# Reading an antibody interface with a barstar domain

The starting design is an antibody Fv that sits against acidic helices of a barstar (barnase inhibitor) domain-containing protein from Intrasporangiaceae.

Target sequence: MIRLRPEAVDALLVEAMHHHVHVHVVDGGYDRETAYDAFAASFDLPEHFGRNLDALYDSLIEVATRHHGAWTLLWRPTPGSDVLEDQALLGVLGDLEHDAEQLTVAVEIARAG

Starting design: VH: QVQLQESGPGLVKPSETLSLTCTVSGFSVSSAHWHWVRQAPGKGLEWLGVIKRSGGTNYNTPFTSRLTISVDTSKNQFSLKLSSVTAADTAVYYCARRHRRALSHWGQGTLVTVSS VL: EIVLTQSPDFQSVTPKEKVTITCRASQSVGSNLHWYQQKPDQSPKLLIKHANELQSGIPSRFSGSGSGTDFTLTINSLEAEDAATYYCQQSQYSQLTFGQGTKLEIK

Folding the sequences together gives this model.
């Protein structure tokens, strides 16, 4: 998966608009549970979504089954959080990228300094 | 819940084609990667190959000339064909679902004996 | 091909003891190393994925550690039902491979 600073995210979104590249944005998440909320809201997951790593993977791979062509999942976590230290959560996104074949996962990281 | 069940002949003659089907319940066969693994009597697990969500396949190198894995979405099944079998192909054959790079769900296994 | 070598091949152990099984990969597999349990006449069952992530429904006495080439499966207090053969398996590369297995018996 790709890690992008905020200015690179802005450039990505501008390029996607100009070239009609499919980018799906997930905004928010500062810990495991609020990350589930952010993904559930962005992909309109049902209320019975299991709120665990396997359920997240299952939901997102199902979404990926419906996509035609290459697309990007861009996660923009809550600024200042340490949620990107959650190796198991990032591992799910890596597993998804590996299995979905035409998916690129990008994650916005904090600015340096 | 996801359930997998192997089916096919338990006895195959040498030089013929071993043909097995895995029926998937509780999950769409088009939404995951599906594997075949076998185990000769008293031996360890041997990975045979995978069919990906895309329909692409990847086979264990010794089997590339003899192995075909395919999907039938209308029946929610995937299948194994292994040609030119010998006694060395006698094994319990398992189908399995890949989930997060691991084989999370397995069928019960079916013994196939290659004998005259 | 990535060879996974398990140690020991066989171990006879007393209930309630701690059991350690190792898996060594011939080259780095990162964290893409998984552990399975197979009881006699049963299908393999996933215990641990990604070296240390316990699969849902697996007792907490099972744990895993390691990365790269050296991995360990630990059973902290052995139960009689844990008599089985244990396999490691790597998924880092397109050619998936299993270790040769470790058979665990109860004294």
């Amino acid at each position: 998966m790709i890690r992008l600073r905020p200015e690179a995210v802005d450039a990505l979104l501008v390029e996607a608009m100009h070239h009609h590249v499919h980018v799906h944005v997930v905004d928010g998440g500062y810990d495991r549970e609020t990350a589930y909320d952010a993904f559930a809201a962005s992909f309109d997951l049902p209320e019975h979504f299991g709120r665990n790593l396997d359920a997240l993977y299952d939901s997102l791979i199902e979404v990926a089954t419906r996509h035609h062509g290459a697309w990007t999942l861009l996660w923009r976590p809550t600024p200042g959080s340490d949620v990107l230290e959650d190796q198991a959560l990032l591992g799910v996104l890596g597993d998804l990228e590996h299995d979905a074949e035409q998916l690129t996962v990008a994650v916005e990281i904090a600015r340096a300094g | 819940q996801v359930q997998l069940q192997e089916s096919g002949p338990g006895l195959v003659k040498p030089s013929e084609t071993l043909s097995l089907t895995c029926t998937v319940s509780g999950f769409s066969v088009s939404s995951a990667h599906w594997h075949w693994v076998r185990q000769a009597p008293g031996k360890g697990l041997e990975w045979l190959g995978v069919i990906k969500r895309s329909g692409g396949t990847n086979y264990n190198t010794p089997f590339t000339s003899r192995l075909t894995i395919s999907v039938d979405t209308s029946k929610n099944q995937f299948s194994l064909k292994l040609s030119s079998v010998t006694a060395a192909d006698t094994a319990v054959y398992y189908c399995a679902r890949r989930h997060r790079r691991a084989l999370s769900h397995w069928g019960q296994g079916t013994l196939v004996t290659v004998s005259s | 091909e990535i060879v996974l070598t398990q140690s020991p091949d066989f171990q006879s152990v007393t209930p309630k003891e701690k059991v350690t099984i190792t898996c060594r990969a011939s080259q780095s597999v990162g964290s893409n190393l998984h552990w399975y349990q197979q009881k006699p006449d049963q299908s393999p069952k996933l215990l641990i994925k990604h070296a240390n992530e316990l699969q849902s429904g697996i007792p907490s006495r099972f744990s895993g550690s390691g990365s790269g080439t050296d991995f360990t499966l630990t059973i902290n207090s052995l139960e009689a039902e844990d008599a089985a053969t244990y396999y490691c398996q790597q998924s880092q590369y397109s050619q998936l491979t299993f270790g040769q297995g470790t058979k665990l018996e109860i004294k």

Every structure and outcome here is a computational prediction, with nothing measured in a laboratory. Numbering runs sequentially along each chain.

CDR-H3 occupies the centre. Heavy-chain R100 lies against target Y57 and forms salt bridges with target D54 and D95, while heavy-chain H99 hydrogen-bonds to target D58. Heavy-chain R97, R98 and R101 pair with target D58, D99 and D95, respectively. On one flank, CDR-H2 meets target I61 and E101. On the other, light-chain K49 and H50 reach target D54 and D95.

## CDR-H3 and its flanks

What does heavy-chain R53N+R100E do? Predicted affinity falls sharply. Heavy-chain R53 originally touches target I61 and the D99 backbone, while heavy-chain R100 bridges two aspartates. The variant cannot be placed reliably. Glutamate between those acids probably causes repulsion, though both replacements may contribute.

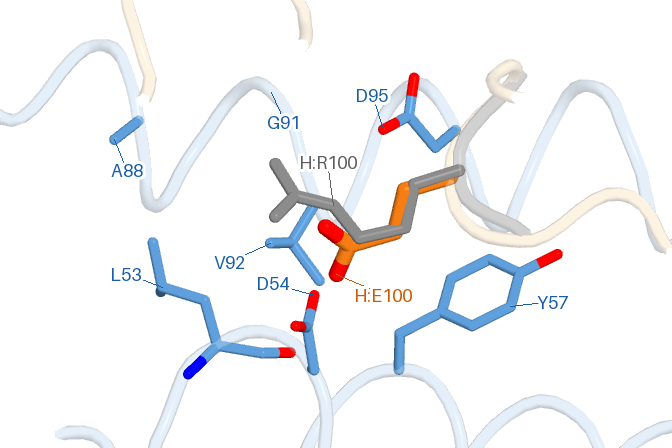
Heavy-chain R100E is overlaid on the earlier pose near target D54, Y57 and D95, with the old side chain gray, the new one orange and target residues blue. Dashes in these pictures mark polar contacts in a single prediction; only those that persist from model to model count as bonds in the text.

How does heavy-chain S54N + light-chain E53R fare? Predicted binding is reduced. Removing the light-chain acid near target D54 looks favorable, but the step also replaces the serine that hydrogen-bonds to target E101. With no dependable structure, the cause remains open.

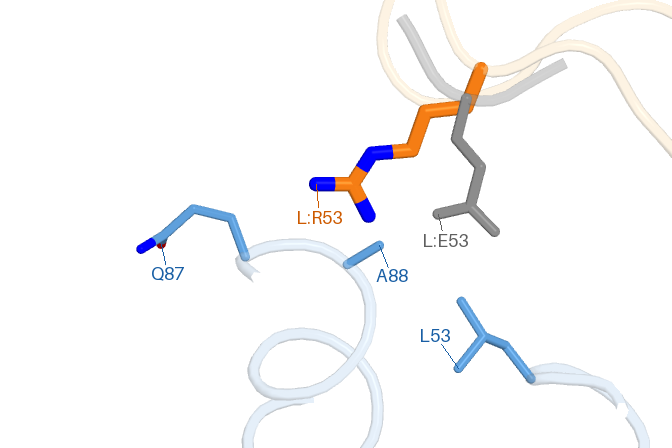
Light-chain E53R is shown with target L53, Q87 and A88.

What follows from heavy-chain S54Y+R100Y+R101Y? The modelled interaction gets much weaker, and its geometry is uncertain. Tyrosine cannot reproduce the arginines' salt bridges to target D54 and D95, so lost charge is a likely cause, perhaps alongside crowding near target E101.

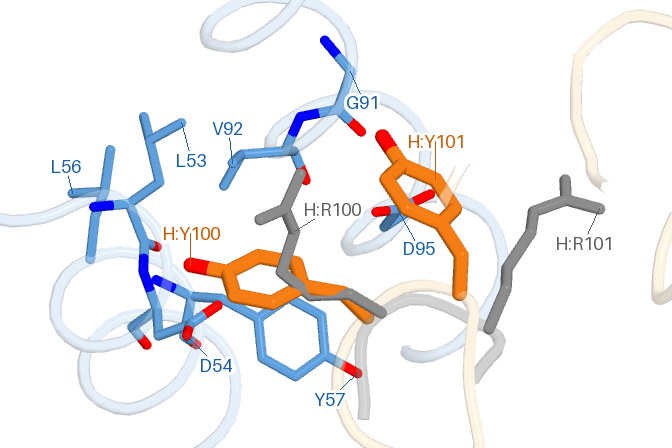
Heavy-chain R100Y+R101Y is overlaid on the earlier pose near target D54, Y57 and D95.

What about heavy-chain R97S+R100K + light-chain E53D? The predicted effect is strongly negative, with no trustworthy placement. Serine cannot keep the salt bridge to target D58. Lysine retains a positive charge, but may span target D54 and D95 less well than arginine's broad guanidinium group.

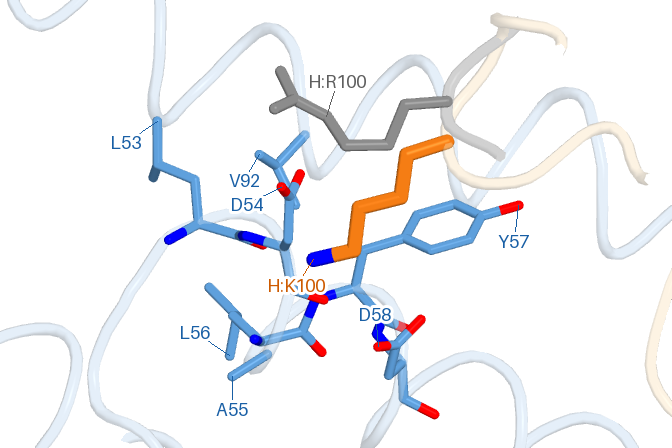
Heavy-chain R100K is overlaid on the earlier pose near target D54, Y57 and D58.

How does the design respond to heavy-chain R98T+R101M? Predicted binding is essentially unchanged, and the replacements are not kept. Threonine gives up the salt bridge to target D99. Methionine loses the salt bridge to target D95 and the hydrogen bond to target H98, yet rests against both residues. Neither arginine's charge appears indispensable.

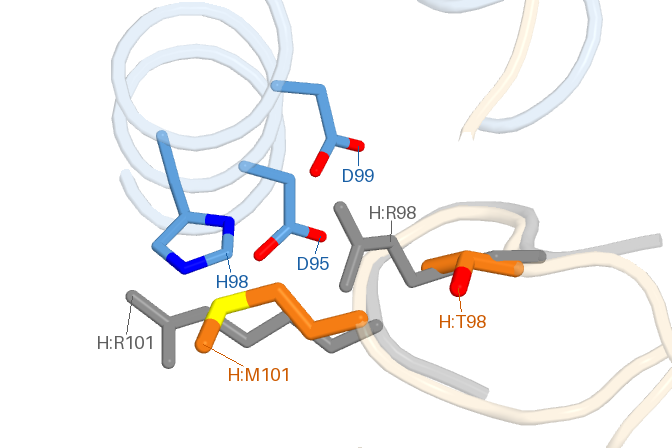
Heavy-chain R98T+R101M is shown with target D95, H98 and D99.

And heavy-chain R98E+R101H, at the same positions? Predicted affinity falls steeply, and the new contacts cannot be established. Since neutral residues are tolerated here, glutamate repelling target D99 is a plausible cause. Histidine may also fit against target H98 less well than a long, flexible side chain.

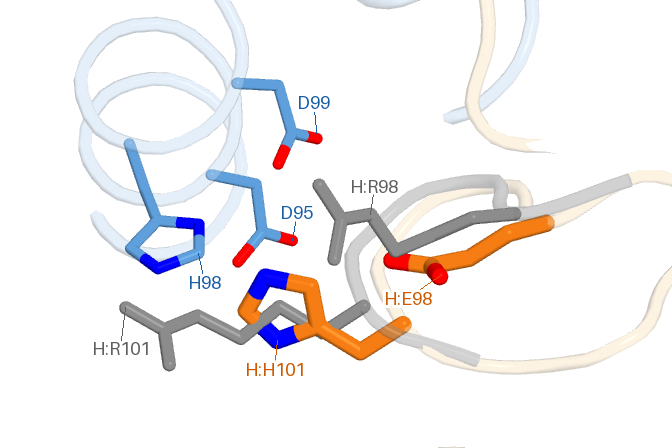
Heavy-chain R98E+R101H appears beside target D95, H98 and D99.

## Across the heavy-chain loops

What happens with heavy-chain S31E+H33A? Predicted affinity rises greatly, and this becomes the working design. Heavy-chain position 31 stays peripheral, grazing target E62 and T65 before and only T65 afterward. Alanine gives up histidine's packing and backbone hydrogen bond with target D99. Heavy-chain K52 also leaves target E101, and heavy-chain R53 loses its bond to the target D99 backbone. These losses do not explain the gain, and neither replacement can be credited alone.

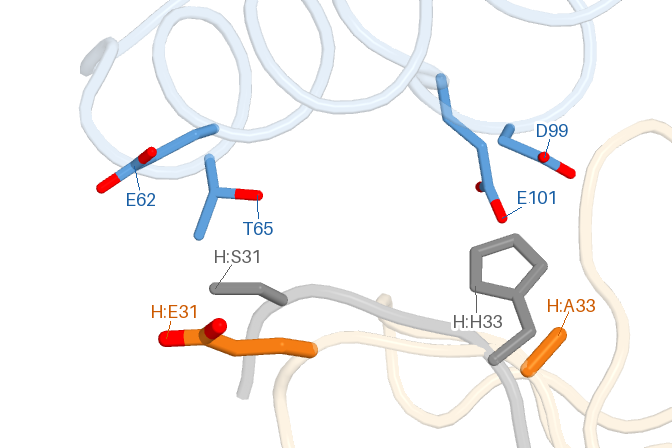
Heavy-chain S31E+H33A is shown with target E62, T65, D99 and E101.

Where does heavy-chain H99Q+R101D take this working design? Predicted binding is greatly reduced, with no reliable arrangement of the complex. Glutamine removes the ring lying against target D54 and Y57. Aspartate replaces the arginine paired with target D95, probably turning attraction into repulsion.

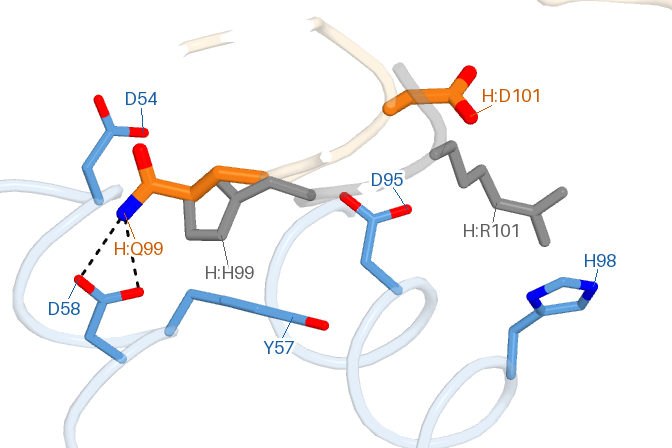
Heavy-chain H99Q+R101D appears with target D54, Y57, D58, D95 and H98.

What is the effect of heavy-chain R53F+R100K + light-chain E53Q? The step is expected to reduce affinity substantially, and its contacts are unresolved. Phenylalanine cannot make the hydrogen bond that heavy-chain R53 now gives target T65, and lysine again replaces the central arginine. Any relief from neutralizing the light-chain acid near target D54 seems outweighed.

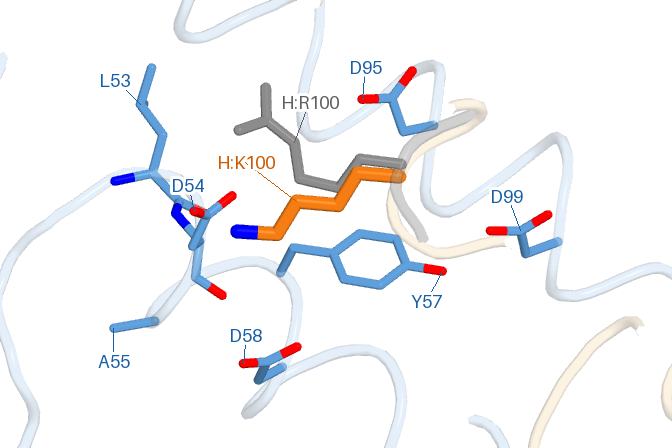
Heavy-chain R100K is overlaid on the earlier pose near target D54, Y57 and D95.

How does heavy-chain R53Q+R98Y compare? The modelled interaction gets weaker. Glutamine only brushes target T65, whereas arginine bonds to it and leans on target I61. Tyrosine trades the salt bridge with target D99 for a hydrogen bond and packing. Heavy-chain S54 also loses its bond to target E101, and heavy-chain R101 its salt bridge to target D95, suggesting that the disturbance spreads.

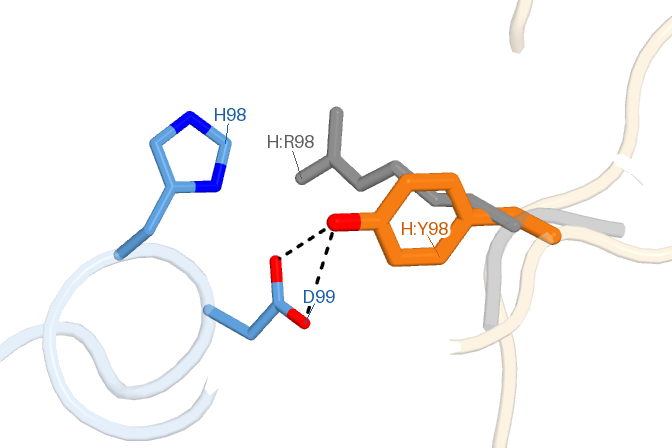
Heavy-chain R98Y is shown with target H98 and D99.

What comes of heavy-chain R98N+H99Y+R100D? Predicted affinity falls a long way, and the binder's position is uncertain. The step removes arginines paired with target D54, D95 and D99 and alters the ring bonded to target D58. An aspartate amid these acids is probably unfavorable.

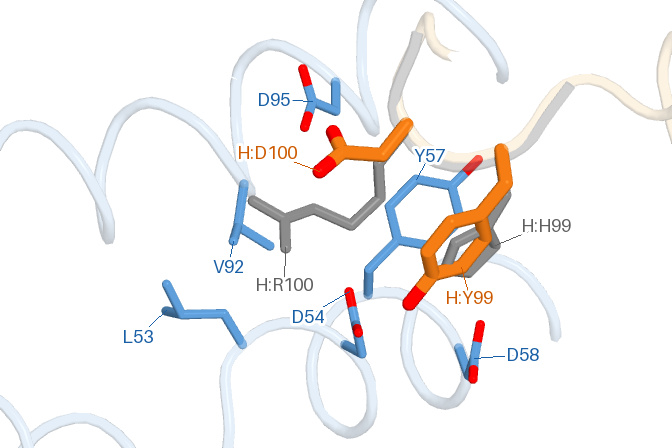
Heavy-chain H99Y+R100D is overlaid on the earlier pose near target D54, Y57, D58 and D95.

How does heavy-chain S54K+H99I turn out? The predicted effect is strongly negative. The original side chains hydrogen-bond to target E101 and D58, respectively. Lysine could in principle pair with the glutamate, but isoleucine's side chain cannot bond to the aspartate. That loss may matter, though no dependable structure confirms it.

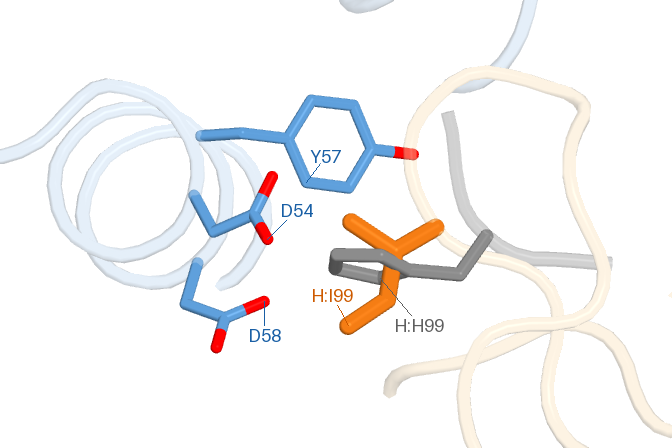
Heavy-chain H99I appears beside target D54, Y57 and D58.

What does heavy-chain S54H+R100K+R101Q bring? Predicted binding is much reduced, without a settled placement. Both arginines facing target D95 change, as does the serine bonded to target E101. Every step containing heavy-chain R100K has fared poorly, hinting that charge alone is insufficient, although none isolates it.

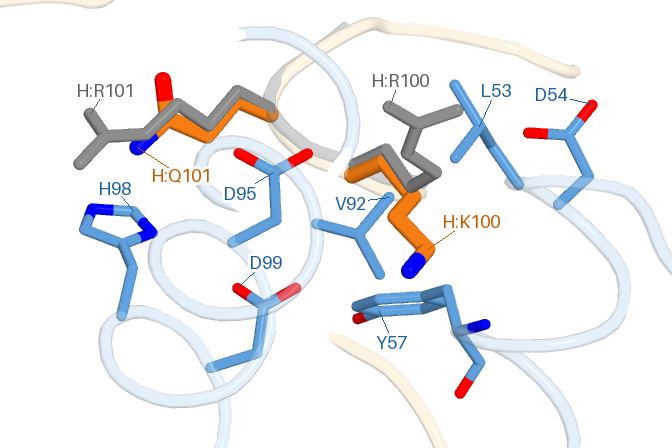
Heavy-chain R100K+R101Q is overlaid on the earlier pose near target D54, D95 and H98.

And heavy-chain S54H+R100E+R101L? The modelled interaction gets far weaker, with no credible geometry. Leucine might preserve packing against target H98, as methionine does, but glutamate would face target D54 and D95 with like charge. The bond to target E101 may suffer too.

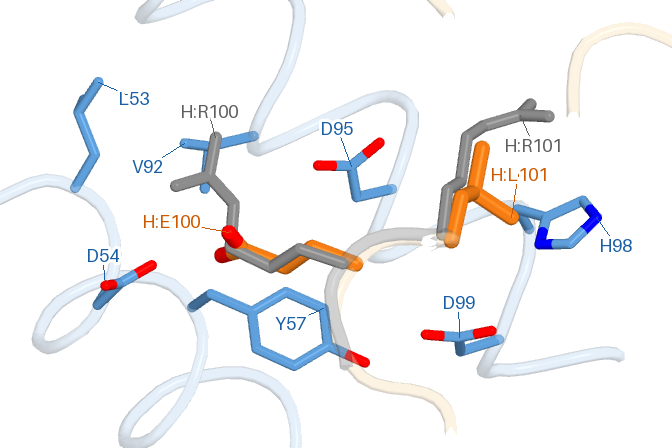
Heavy-chain R100E+R101L is overlaid on the earlier pose near target D54, D95 and H98.

## The rim and neighboring positions

What results from light-chain S31M+N32L? Predicted binding is improved, and both replacements join the working design. Neither original residue holds a lasting target contact. Methionine just reaches target Q87, while leucine stays clear. Heavy-chain R101 shifts from a salt bridge to packing against target D95. These small changes offer no clear explanation.

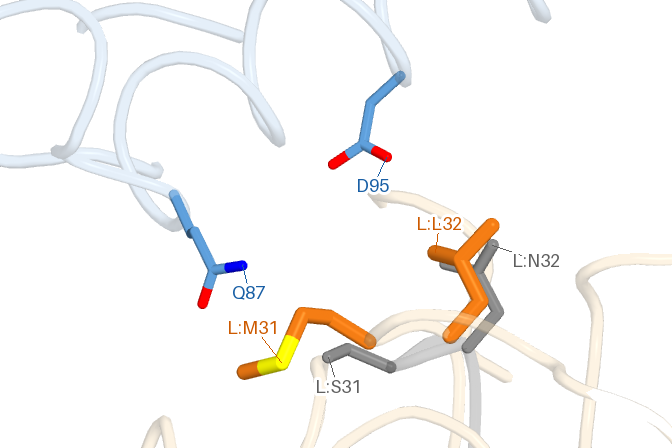
Light-chain S31M+N32L is shown with target Q87 and D95.

What does heavy-chain G56S+N58E do? Predicted affinity stays about level, so the working design stands. Neither position engages the target beforehand, and afterward only the serine skims target E101. Both probably lie too far out to matter much.

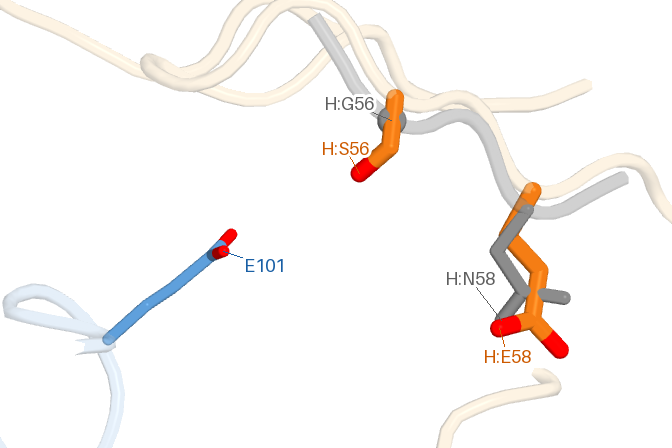
Heavy-chain G56S+N58E appears with target E101.

How does heavy-chain S28P+R98S + light-chain Q55E fare? The step is expected to enhance affinity and is carried forward. Heavy-chain position 28 has no stable target contact before or after. Serine gives up the salt bridge to target D99, and the new glutamate brings like charge near target D54. Meanwhile, heavy-chain R101 regains its salt bridge to target D95. That may help, but the responsible replacement is unknown.

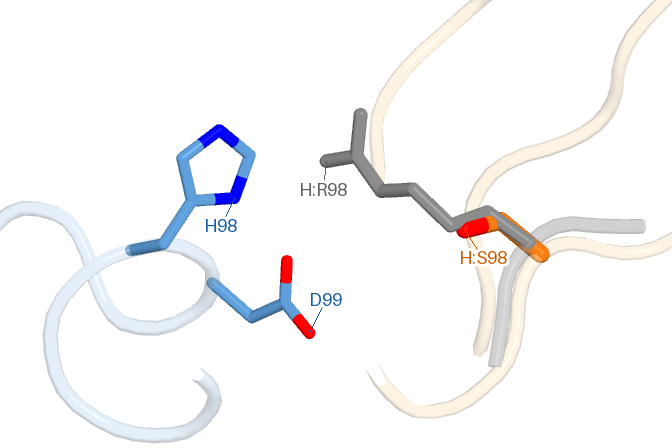
Heavy-chain R98S is shown with target H98 and D99.

## The interface as a whole

The best design carries heavy-chain S28P+S31E+H33A+R98S and light-chain S31M+N32L+Q55E. Its predicted binding is greatly improved over the start, and its interface is modelled with confidence.

Final design: VH: QVQLQESGPGLVKPSETLSLTCTVSGFPVSEAAWHWVRQAPGKGLEWLGVIKRSGGTNYNTPFTSRLTISVDTSKNQFSLKLSSVTAADTAVYYCARSHRRALSHWGQGTLVTVSS VL: EIVLTQSPDFQSVTPKEKVTITCRASQSVGMLLHWYQQKPDQSPKLLIKHANELESGIPSRFSGSGSGTDFTLTINSLEAEDAATYYCQQSQYSQLTFGQGTKLEIK

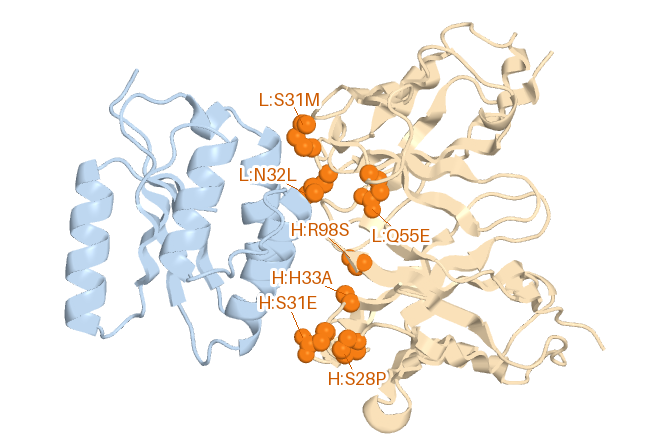
The whole final complex shows the target in pale blue, the binder in pale orange and side chains differing from the start as orange spheres.

The predictions favor an arginine at heavy-chain position 100, spanning target D54 and D95 and lying against Y57, and a histidine at heavy-chain 99, bonded to target D58. Every step replacing either brings a large predicted loss, though always alongside other replacements. Heavy-chain 101 appears to need a long side chain against target H98: arginine also pairs with target D95, while methionine is tolerated in the pairing tested.

Around this core, the favored design keeps heavy-chain R53 against target I61 and T65, and the small, polar heavy-chain S54 bonded to target E101. Light-chain K49 and H50 engage target D54 and D95, and light-chain M31 rests on target Q87. Small residues are acceptable at heavy-chain 33 and 98, whose contacts with target D99 seem dispensable.

The predictions argue against acids at heavy-chain 98, 100 or 101, and against treating lysine as equivalent to the central arginine. Acids are tolerated at the rim, so the preference for positive charge appears to be local, concentrated where the binder pairs directly with target D54 and D95.